A binder at this site had to deal with mixed chemistry: acidic and basic side chains lay among leucines and glycines, on a surface built from helices and the adjoining loops. Covering such a surface means taking water away from charged groups and backbone as well as from hydrocarbon. The target was a Selenomonas transcriptional regulator containing an XRE-family helix-turn-helix domain, and the binder was a nanobody. All structures and binding outcomes here were computed, and none was checked by experiment.

Target sequence: MTELSKNLQHIRAARGLRQQDVADGLGINRATYANYEAGQRSPNHVMLMKLAALFQVHVDDLLGFRPDESHLLPEEISLLERFRRLPVAKRAFFSRWVDFELQDNPNIDKKEPPFSSK

Starting nanobody: EVQLVESGGGLVQAGGSLRLSCAASGSIFRFLAQRWYRQAPGKQRELVASIHMFGDTTYVDSVKGRFTISRDNAENTLYLQMNSLKPEDTAVYYCWDSRIGRSAESYWGQGTQVTVSS

In silico complex, binder last:
């Protein structure tokens, strides 16, 4: 049992799908898919991407791998998480405020953010 | 509930063409597979063609090169283009649809008669 084979089985079961249902979506026979879940056959990278799309998960979730996010600083990750919790209108306001702050304006002083509720 | 509405059957001369349609209504779920089956008098229902979630198609040998399964995602409609029809293609044609909802669900159309005269 590989980490992948365990994750495939658990994710499929959590979605209430039979092995046949997954095989139907992939256009393969059930025995081939069952071998992926048994760890007797490994899906290639194309098949992994199809499985991720079918289950609507990231390939990382299938592999049990959490990639290093070193290209983003911890504070950037935190900011994105908080931004995603905002209502859409407030996300738009925040984005306009950021655009305003990014203007080449060494004399920006006491301007307030845009007032628009829309 | 998905409802399947079939159309396009009828009487046609050998060598002619028909296009069957199967419109799915009342569903917002992603499809796993869609198929056409047929049943001639006194015979078991047989698979004719399948189209799968990622676009792969399969056909029974007797219709390869003559029939084409396709779908229009915007119209949520399954098609079977039947060219070079032969009297042995005479049958009731059924659409079948499998989708992901809370779990996998499948549906049958009511069938449409195709009659090919010599």
């Amino acid at each position: 049992m590989t980490e992948l084979s365990k994750n495939l089985q658990h994710i499929r079961a959590a979605r209430g799908l039979r092995q046949q249902d997954v095989a139907d979506g992939l256009g393969i026979n059930r025995a081939t898919y069952a071998n992926y879940e048994a760890g007797q056959r490994s899906p290639n990278h194309v098949m992994l991407m199809k499985l991720a799309a079918l289950f609507q998960v990231h390939v990382d979730d299938l592999l049990g791998f959490r990639p290093d996010e070193s290209h983003l600083l911890p504070e950037e990750i935190s900011l994105l998480e908080r931004f995603r919790r905002l209502p859409v209108a407030k996300r738009a306001f925040f984005s306009r405020w950021v655009d305003f702050e990014l203007q080449d304006n060494p004399n920006i002083d006491k301007k307030e953010p845009p007032f628009s509720s829309k | 509930e998905v409802q399947l509405v079939e159309s396009g059957g009828g009487l046609v001369q050998a060598g002619g063409s028909l296009r069957l349609s199967c419109a799915a209504s009342g569903s917002i779920f992603r499809f796993l597979a869609q198929r056409w089956y047929r049943q001639a008098p006194g015979k078991q229902r047989e698979l004719v063609a399948s189209i799968h979630m990622f676009g792969d198609t399969t056909y029974v040998d007797s219709v390869k090169g003559r029939f084409t399964i396709s779908r229009d995602n915007a119209e949520n409609t399954l098609y079977l283009q039947m060219n070079s029809l032969k009297p042995e293609d005479t049958a009731v044609y059924y659409c079948w649809d499998s989708r992901i909802g809370r779990s996998a669900e499948s549906y049958w159309g009511q069938g449409t008669q195709v009659t090919v005269s010599s």

Numbering is sequential along each chain, not by an antibody scheme, and residues belong to the binder unless marked as the target's. Each step edited the incumbent, the best design up to that point.

In the starting model, CDR1 lay against target D21, D24, G25, L54 and Q56, with a salt bridge from R35 to target D24. CDR2 followed the target backbone around G25 and set its own F54 against target L26, K50, A53 and L54. CDR3 touched target G16 and D21.

## Step 1: A33R

The A33R variant seemed, in the prediction, to bind far less strongly than the incumbent. A33 in CDR1 had rested against target D24. Arginine could in principle pair with that aspartate, but no reliable pose emerged, suggesting too little room for a long side chain.

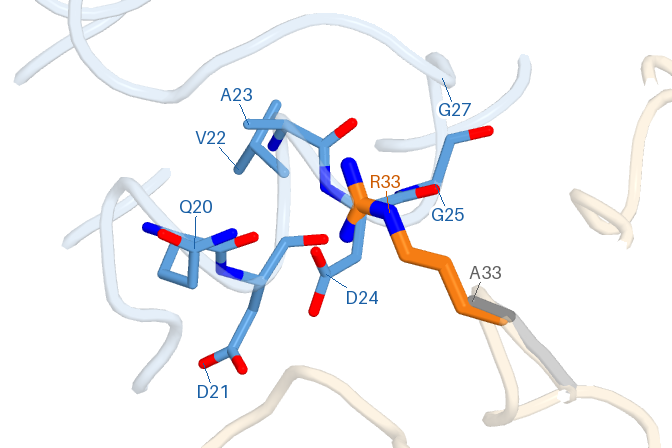
A33R laid onto the earlier pose near target D21, D24 and G25, with the old side chain gray, the new one orange and target residues blue. The close-ups each come from a single predicted structure, whose polar contacts are dashed; some don't hold up in repeat predictions, and the text doesn't count them.

## Step 2: S98K

Once S98K was introduced, the nanobody became a tighter predicted binder, and the edit was kept. S98 in CDR3 had made no lasting contact, whereas lysine formed salt bridges with target D21 and D24. Its length and positive charge probably let it engage an acidic pair beyond the reach of serine.

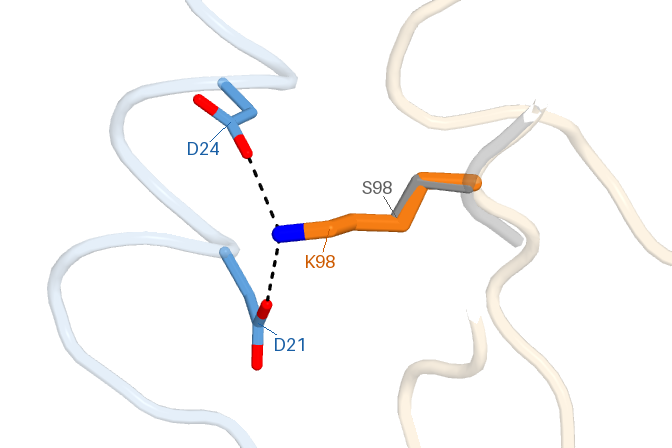
S98K with target D21 and D24.

## Step 3: R35P and D56E

R35P with D56E greatly weakened predicted affinity. In the incumbent, R35 paired with target D24, and D56 in CDR2 with target K50. The variant could not be placed with confidence. Proline removes the charge and can distort a strand, while glutamate holds its charge farther out, but their effects were not separated.

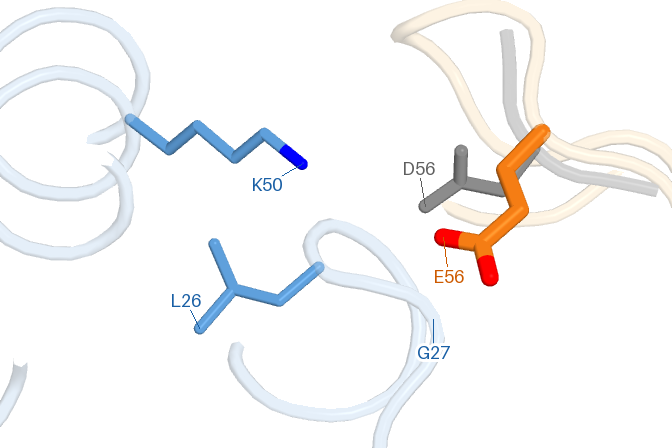
D56E laid onto the earlier pose beside target L26, G27 and K50.

## Step 4: L32W and M53V

Introduced into the incumbent, L32W and M53V produced a large loss in modelled binding. L32 in CDR1 had nestled against target D21, G25 and L54. Tryptophan kept the latter two, reached target L17 and D24, and hydrogen-bonded to the backbone of target D21. In CDR2, valine only grazed target G25 and L54, losing methionine's packing and the backbone hydrogen bond to that glycine. Elsewhere, H52 and K98 gained packing, while R30 left target Q56. The new contacts apparently did not make up for the disturbed fit.

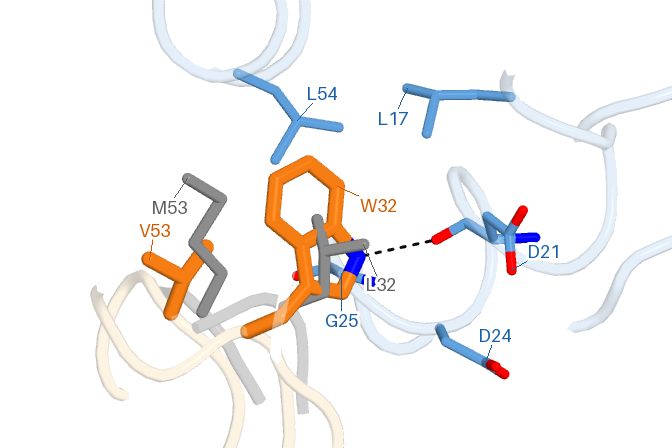
L32W and M53V with target L17, D21, D24, G25 and L54.

## Step 5: L32F and F54V

L32F with F54V made a much worse predicted binder. L32 and F54 had both leaned on target L54, and the variant had no dependable pose. Crowding at position 32, a gap left by the ring at 54, or both could have been responsible.

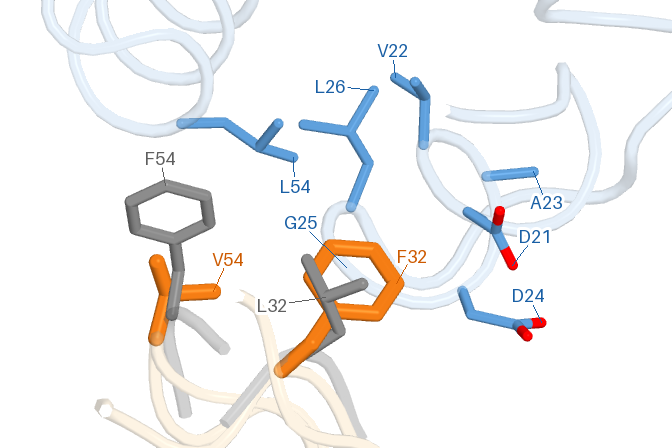
L32F and F54V laid onto the earlier pose near target D21, G25, L26 and L54.

## Step 6: R30Y, L32I and D56G

The variant with R30Y, L32I and D56G appeared to bind far more weakly in the model. R30 in CDR1 had hydrogen-bonded to the backbone of target A53 and L54 and lain against target Q56. The new pose was uncertain. Tyrosine lacks arginine's array of donors, isoleucine branches closer to the backbone than leucine, and glycine cannot form the salt bridge to target K50, so any of them may have contributed.

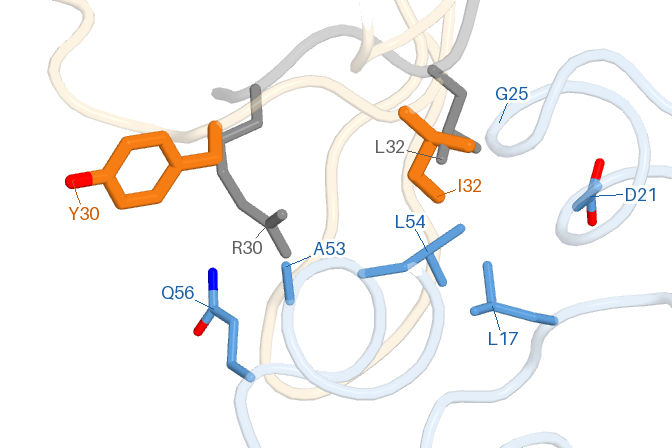
L32I and R30Y with target D21, G25, A53, L54 and Q56.

## Step 7: L32H, D56V and A104V

Once L32H, D56V and A104V were in place, predicted binding became much weaker, and no clear pose remained. The edits put a polar ring at a leucine packing site, removed the charge facing target K50, and enlarged the CDR3 alanine that sat against target D21. No single edit could be blamed.

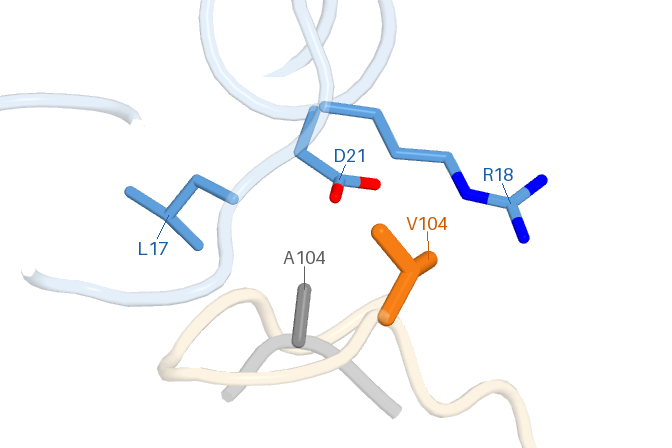
A104V laid onto the earlier pose beside target L17, R18 and D21.

## Step 8: W96R

W96R sharply reduced computed affinity. W96 in CDR3 had only brushed target D24, and arginine found no stable partner, although K98 gained packing against that aspartate. These contacts did not explain so large a loss. The tryptophan may have supported the nanobody's own structure.

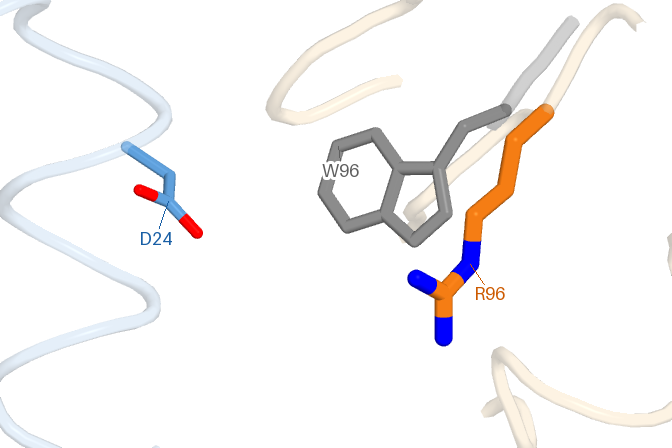
W96R with target D24.

## Step 9: F54W, I100V and S103L

Added to the incumbent, F54W, I100V and S103L caused a large drop in predicted binding. Tryptophan still met target L26, K50 and L54 but no longer target A53. In CDR3, valine preserved isoleucine's contact with target L17, while leucine skimmed only target G16 where serine had skimmed target R15 through L17. Such modest shifts left the size of the drop unexplained.

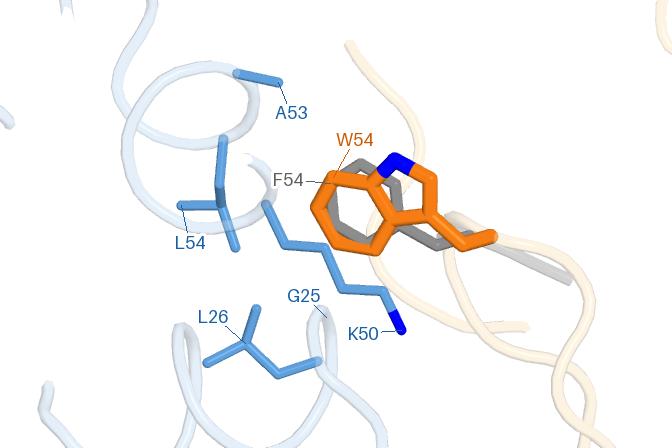
F54W with target L26, K50, A53 and L54.

## Step 10: R30Y, F54L and I100L

R30Y, F54L and I100L gave a far worse binder in the prediction, without a trustworthy pose. R30's hydrogen bonds to the target backbone, F54's aromatic packing and I100's contact with target L17 were all at stake. Leucine is hydrophobic too, but may have lacked the shape for either site, or the tyrosine may have caused the loss.

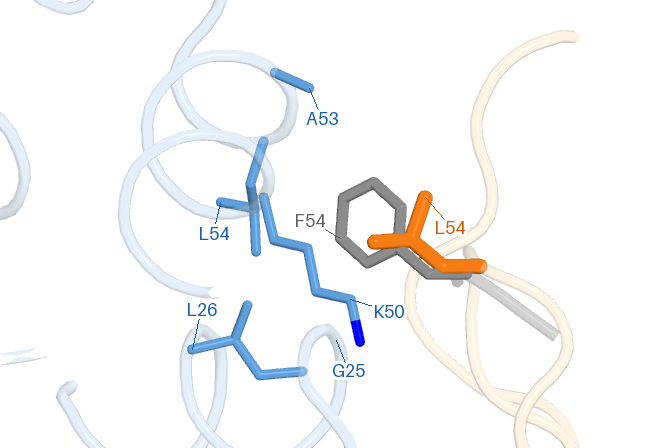
F54L laid onto the earlier pose near target L26, K50, A53 and L54.

## Step 11: R30L, M53Q and F54Y

The R30L, M53Q and F54Y variant was predicted to bind much less strongly than the incumbent. All three original residues had contacted target L54, and the variant's placement was unresolved. Leucine has no side-chain hydrogen-bond donor, while glutamine and tyrosine bring polar groups to largely nonpolar contacts, so each was a plausible cause.

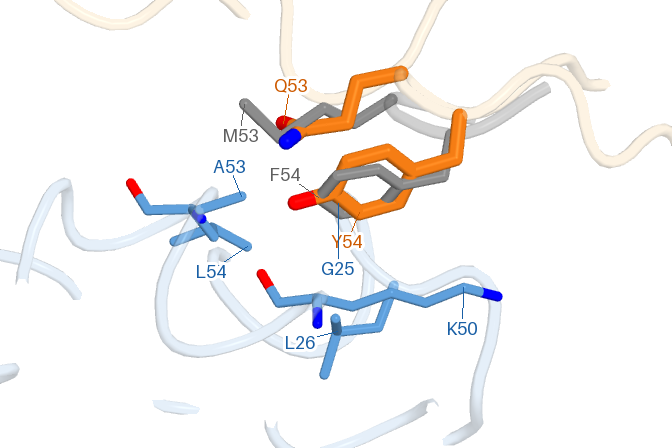
F54Y and M53Q laid onto the earlier pose near target G25, L26, K50 and L54.

## Step 12: F29S, S103G and S106E

With F29S, S103G and S106E introduced, the nanobody became a tighter binder in the model, and all three edits were carried forward. Position 29 in CDR1 had no persistent contact before or after. Glycine at 103 lightly touched target R15, G16 and L17, as serine had. Position 106 in CDR3, previously unengaged, now just reached target R18. Charge attraction may have helped, but these faint contacts did not establish the source of the gain.

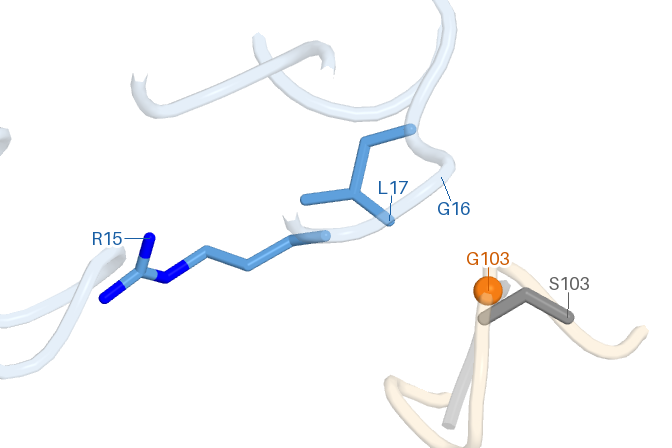
S103G with target R15, G16 and L17.

## Step 13: R30H and K98F

R30H with K98F severely weakened expected affinity, leaving no reliable pose. K98 had bridged target D21 and D24 despite lying near the like charge of target R18. Phenylalanine would relieve that repulsion but forfeit the salt bridges, and histidine may have been too short for R30's hydrogen bond to the backbone of target L54.

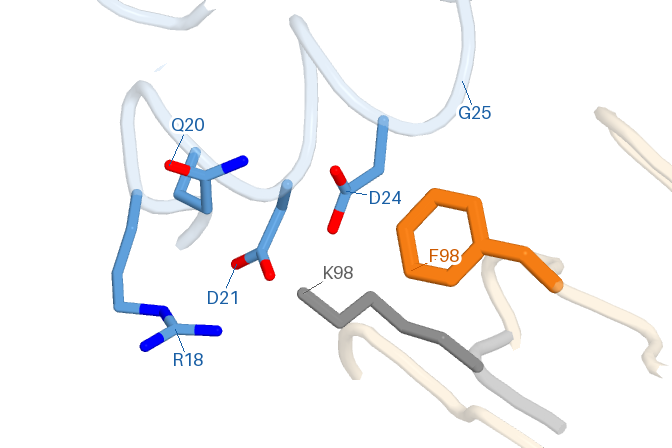
K98F with target R18, D21 and D24.

## Step 14: L32Y and G103I

Introduced together, L32Y and G103I produced a large loss in predicted binding, and the complex was poorly defined. Tyrosine may have crowded leucine's place against target D21, G25 and L54. Isoleucine could also have constrained CDR3 where glycine had passed close to target R15 through L17.

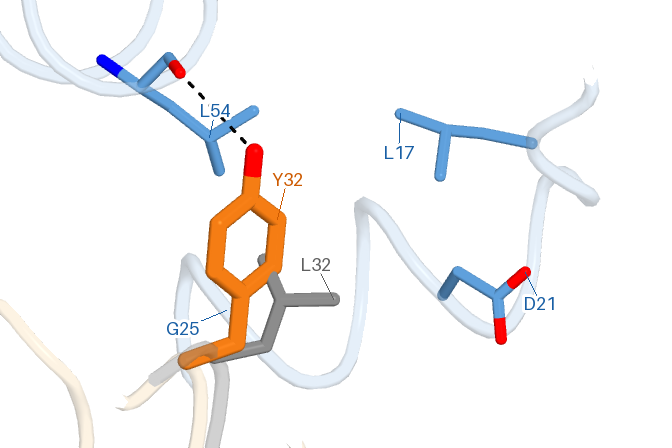
L32Y with target L17, D21, G25 and L54.

## Step 15: R30S, D56R and W96Q

R30S, D56R and W96Q made a much poorer modelled binder. Serine lost R30's hold on target L54 and Q56, and glutamine lost W96's faint contact with target D24. A33 also came away from that aspartate. R56 lay against target G27 and hydrogen-bonded to its backbone, but the salt bridge to target K50 was gone. The losses presumably outweighed the new interaction.

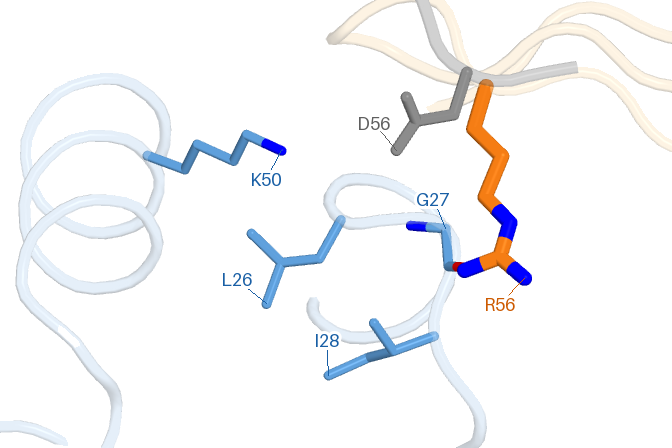
D56R with target L26, G27, I28 and K50.

## Step 16: R102Q

The R102Q variant seemed by computation to bind about as strongly as the incumbent, which was retained. R102 in CDR3 had made only glancing contact with target R15 and G16, and glutamine made none that lasted. The arginine probably contributed little.

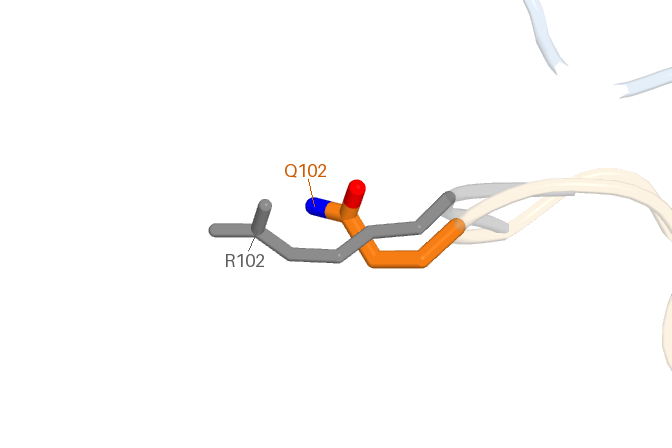
R102Q, with no target residue close enough to be drawn.

## Step 17: L32K

Once L32K was introduced, the nanobody became a far weaker predicted binder with no settled pose. Although target D21 was nearby, leucine had also covered target G25 and L54. This lone edit suggested that the position needed nonpolar packing, and that a neighbouring acid did not repay the cost of burying a charge.

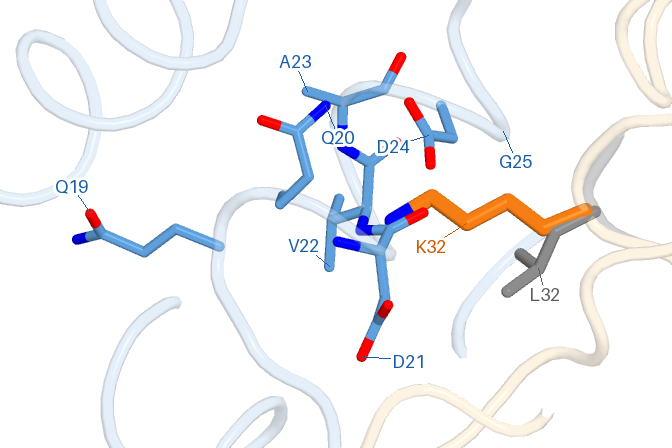
L32K laid onto the earlier pose near target D21, D24 and G25.

## Step 18: F31V and H52S

F31V with H52S improved predicted affinity, and both edits were kept. Neither residue at CDR1 position 31 engaged the target consistently. H52 in CDR2 had hydrogen-bonded to the backbone of target D24 and rested on target G27, whereas serine only skirted that stretch. The contacts did not account for the gain, though smaller side chains may have let the loops settle more easily.

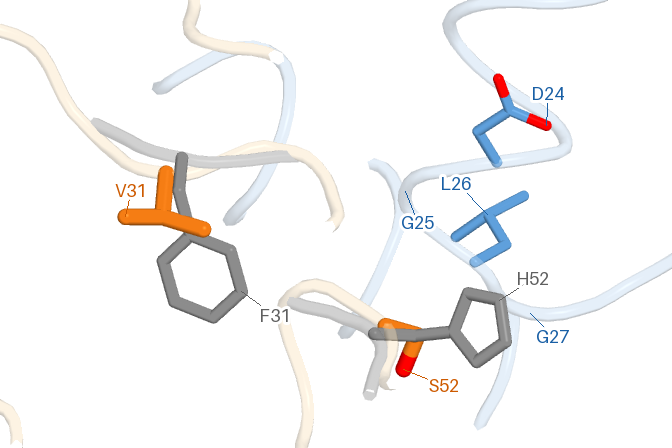
H52S and F31V with target D24, G25, L26 and G27.

## Step 19: G101T

Introduced into the incumbent, G101T produced no net change in predicted binding and was not kept. Neither glycine nor threonine at this CDR3 position held a target contact, consistent with a site outside the interface.

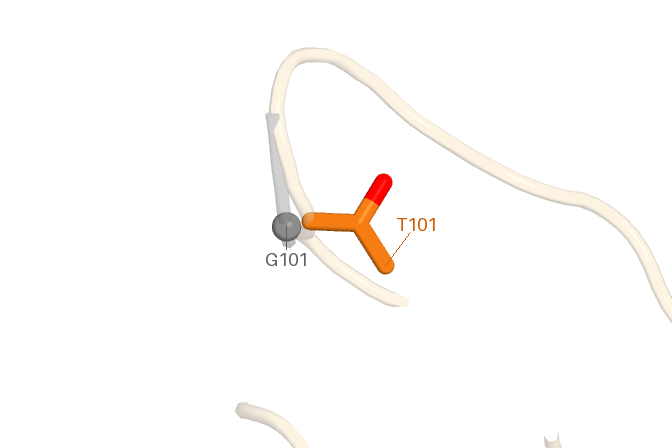
G101T, with no target residue near enough to be drawn.

## The resulting design

The best design came from step 18 and carried F29S, F31V, H52S, S98K, S103G and S106E. It was predicted to bind far better than the start, with a confidently modelled interface in which E106 formed a salt bridge with target R18.

Final nanobody: EVQLVESGGGLVQAGGSLRLSCAASGSISRVLAQRWYRQAPGKQRELVASISMFGDTTYVDSVKGRFTISRDNAENTLYLQMNSLKPEDTAVYYCWDKRIGRGAEEYWGQGTQVTVSS

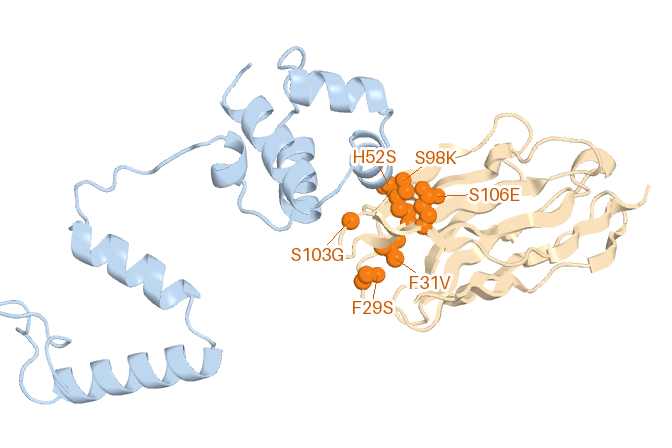
The whole final complex, with the target pale blue, the binder pale orange and side chains that differ from the start as orange spheres.

## What the predictions favored

The predictions favored nonpolar packing around target G25 and L54, supplied by L32, M53 and F54. Hydrogen bonds to the target backbone accompanied it, from M53 to target G25 and from R30 to target A53 and L54. Every variant that replaced one of these four binder residues fared much worse, although only position 32 was tested alone.

Around this patch, the favored design matched the target's charges: R35 with target D24, K98 with target D21 and D24, D56 with target K50, and E106 with target R18. A long, positive side chain at 98 was the only predicted gain traced to a single edit. Smaller residues at 29, 31, 52 and 103 were favored within combinations, while 101 and 102 tolerated the edits tried.

The predictions argued against adding positive charge merely because an aspartate was close, as at 32, 33 and 96. They favored keeping leucine, a small alanine and tryptophan there, respectively, and placing charges where they could reach a partner without disturbing the packing.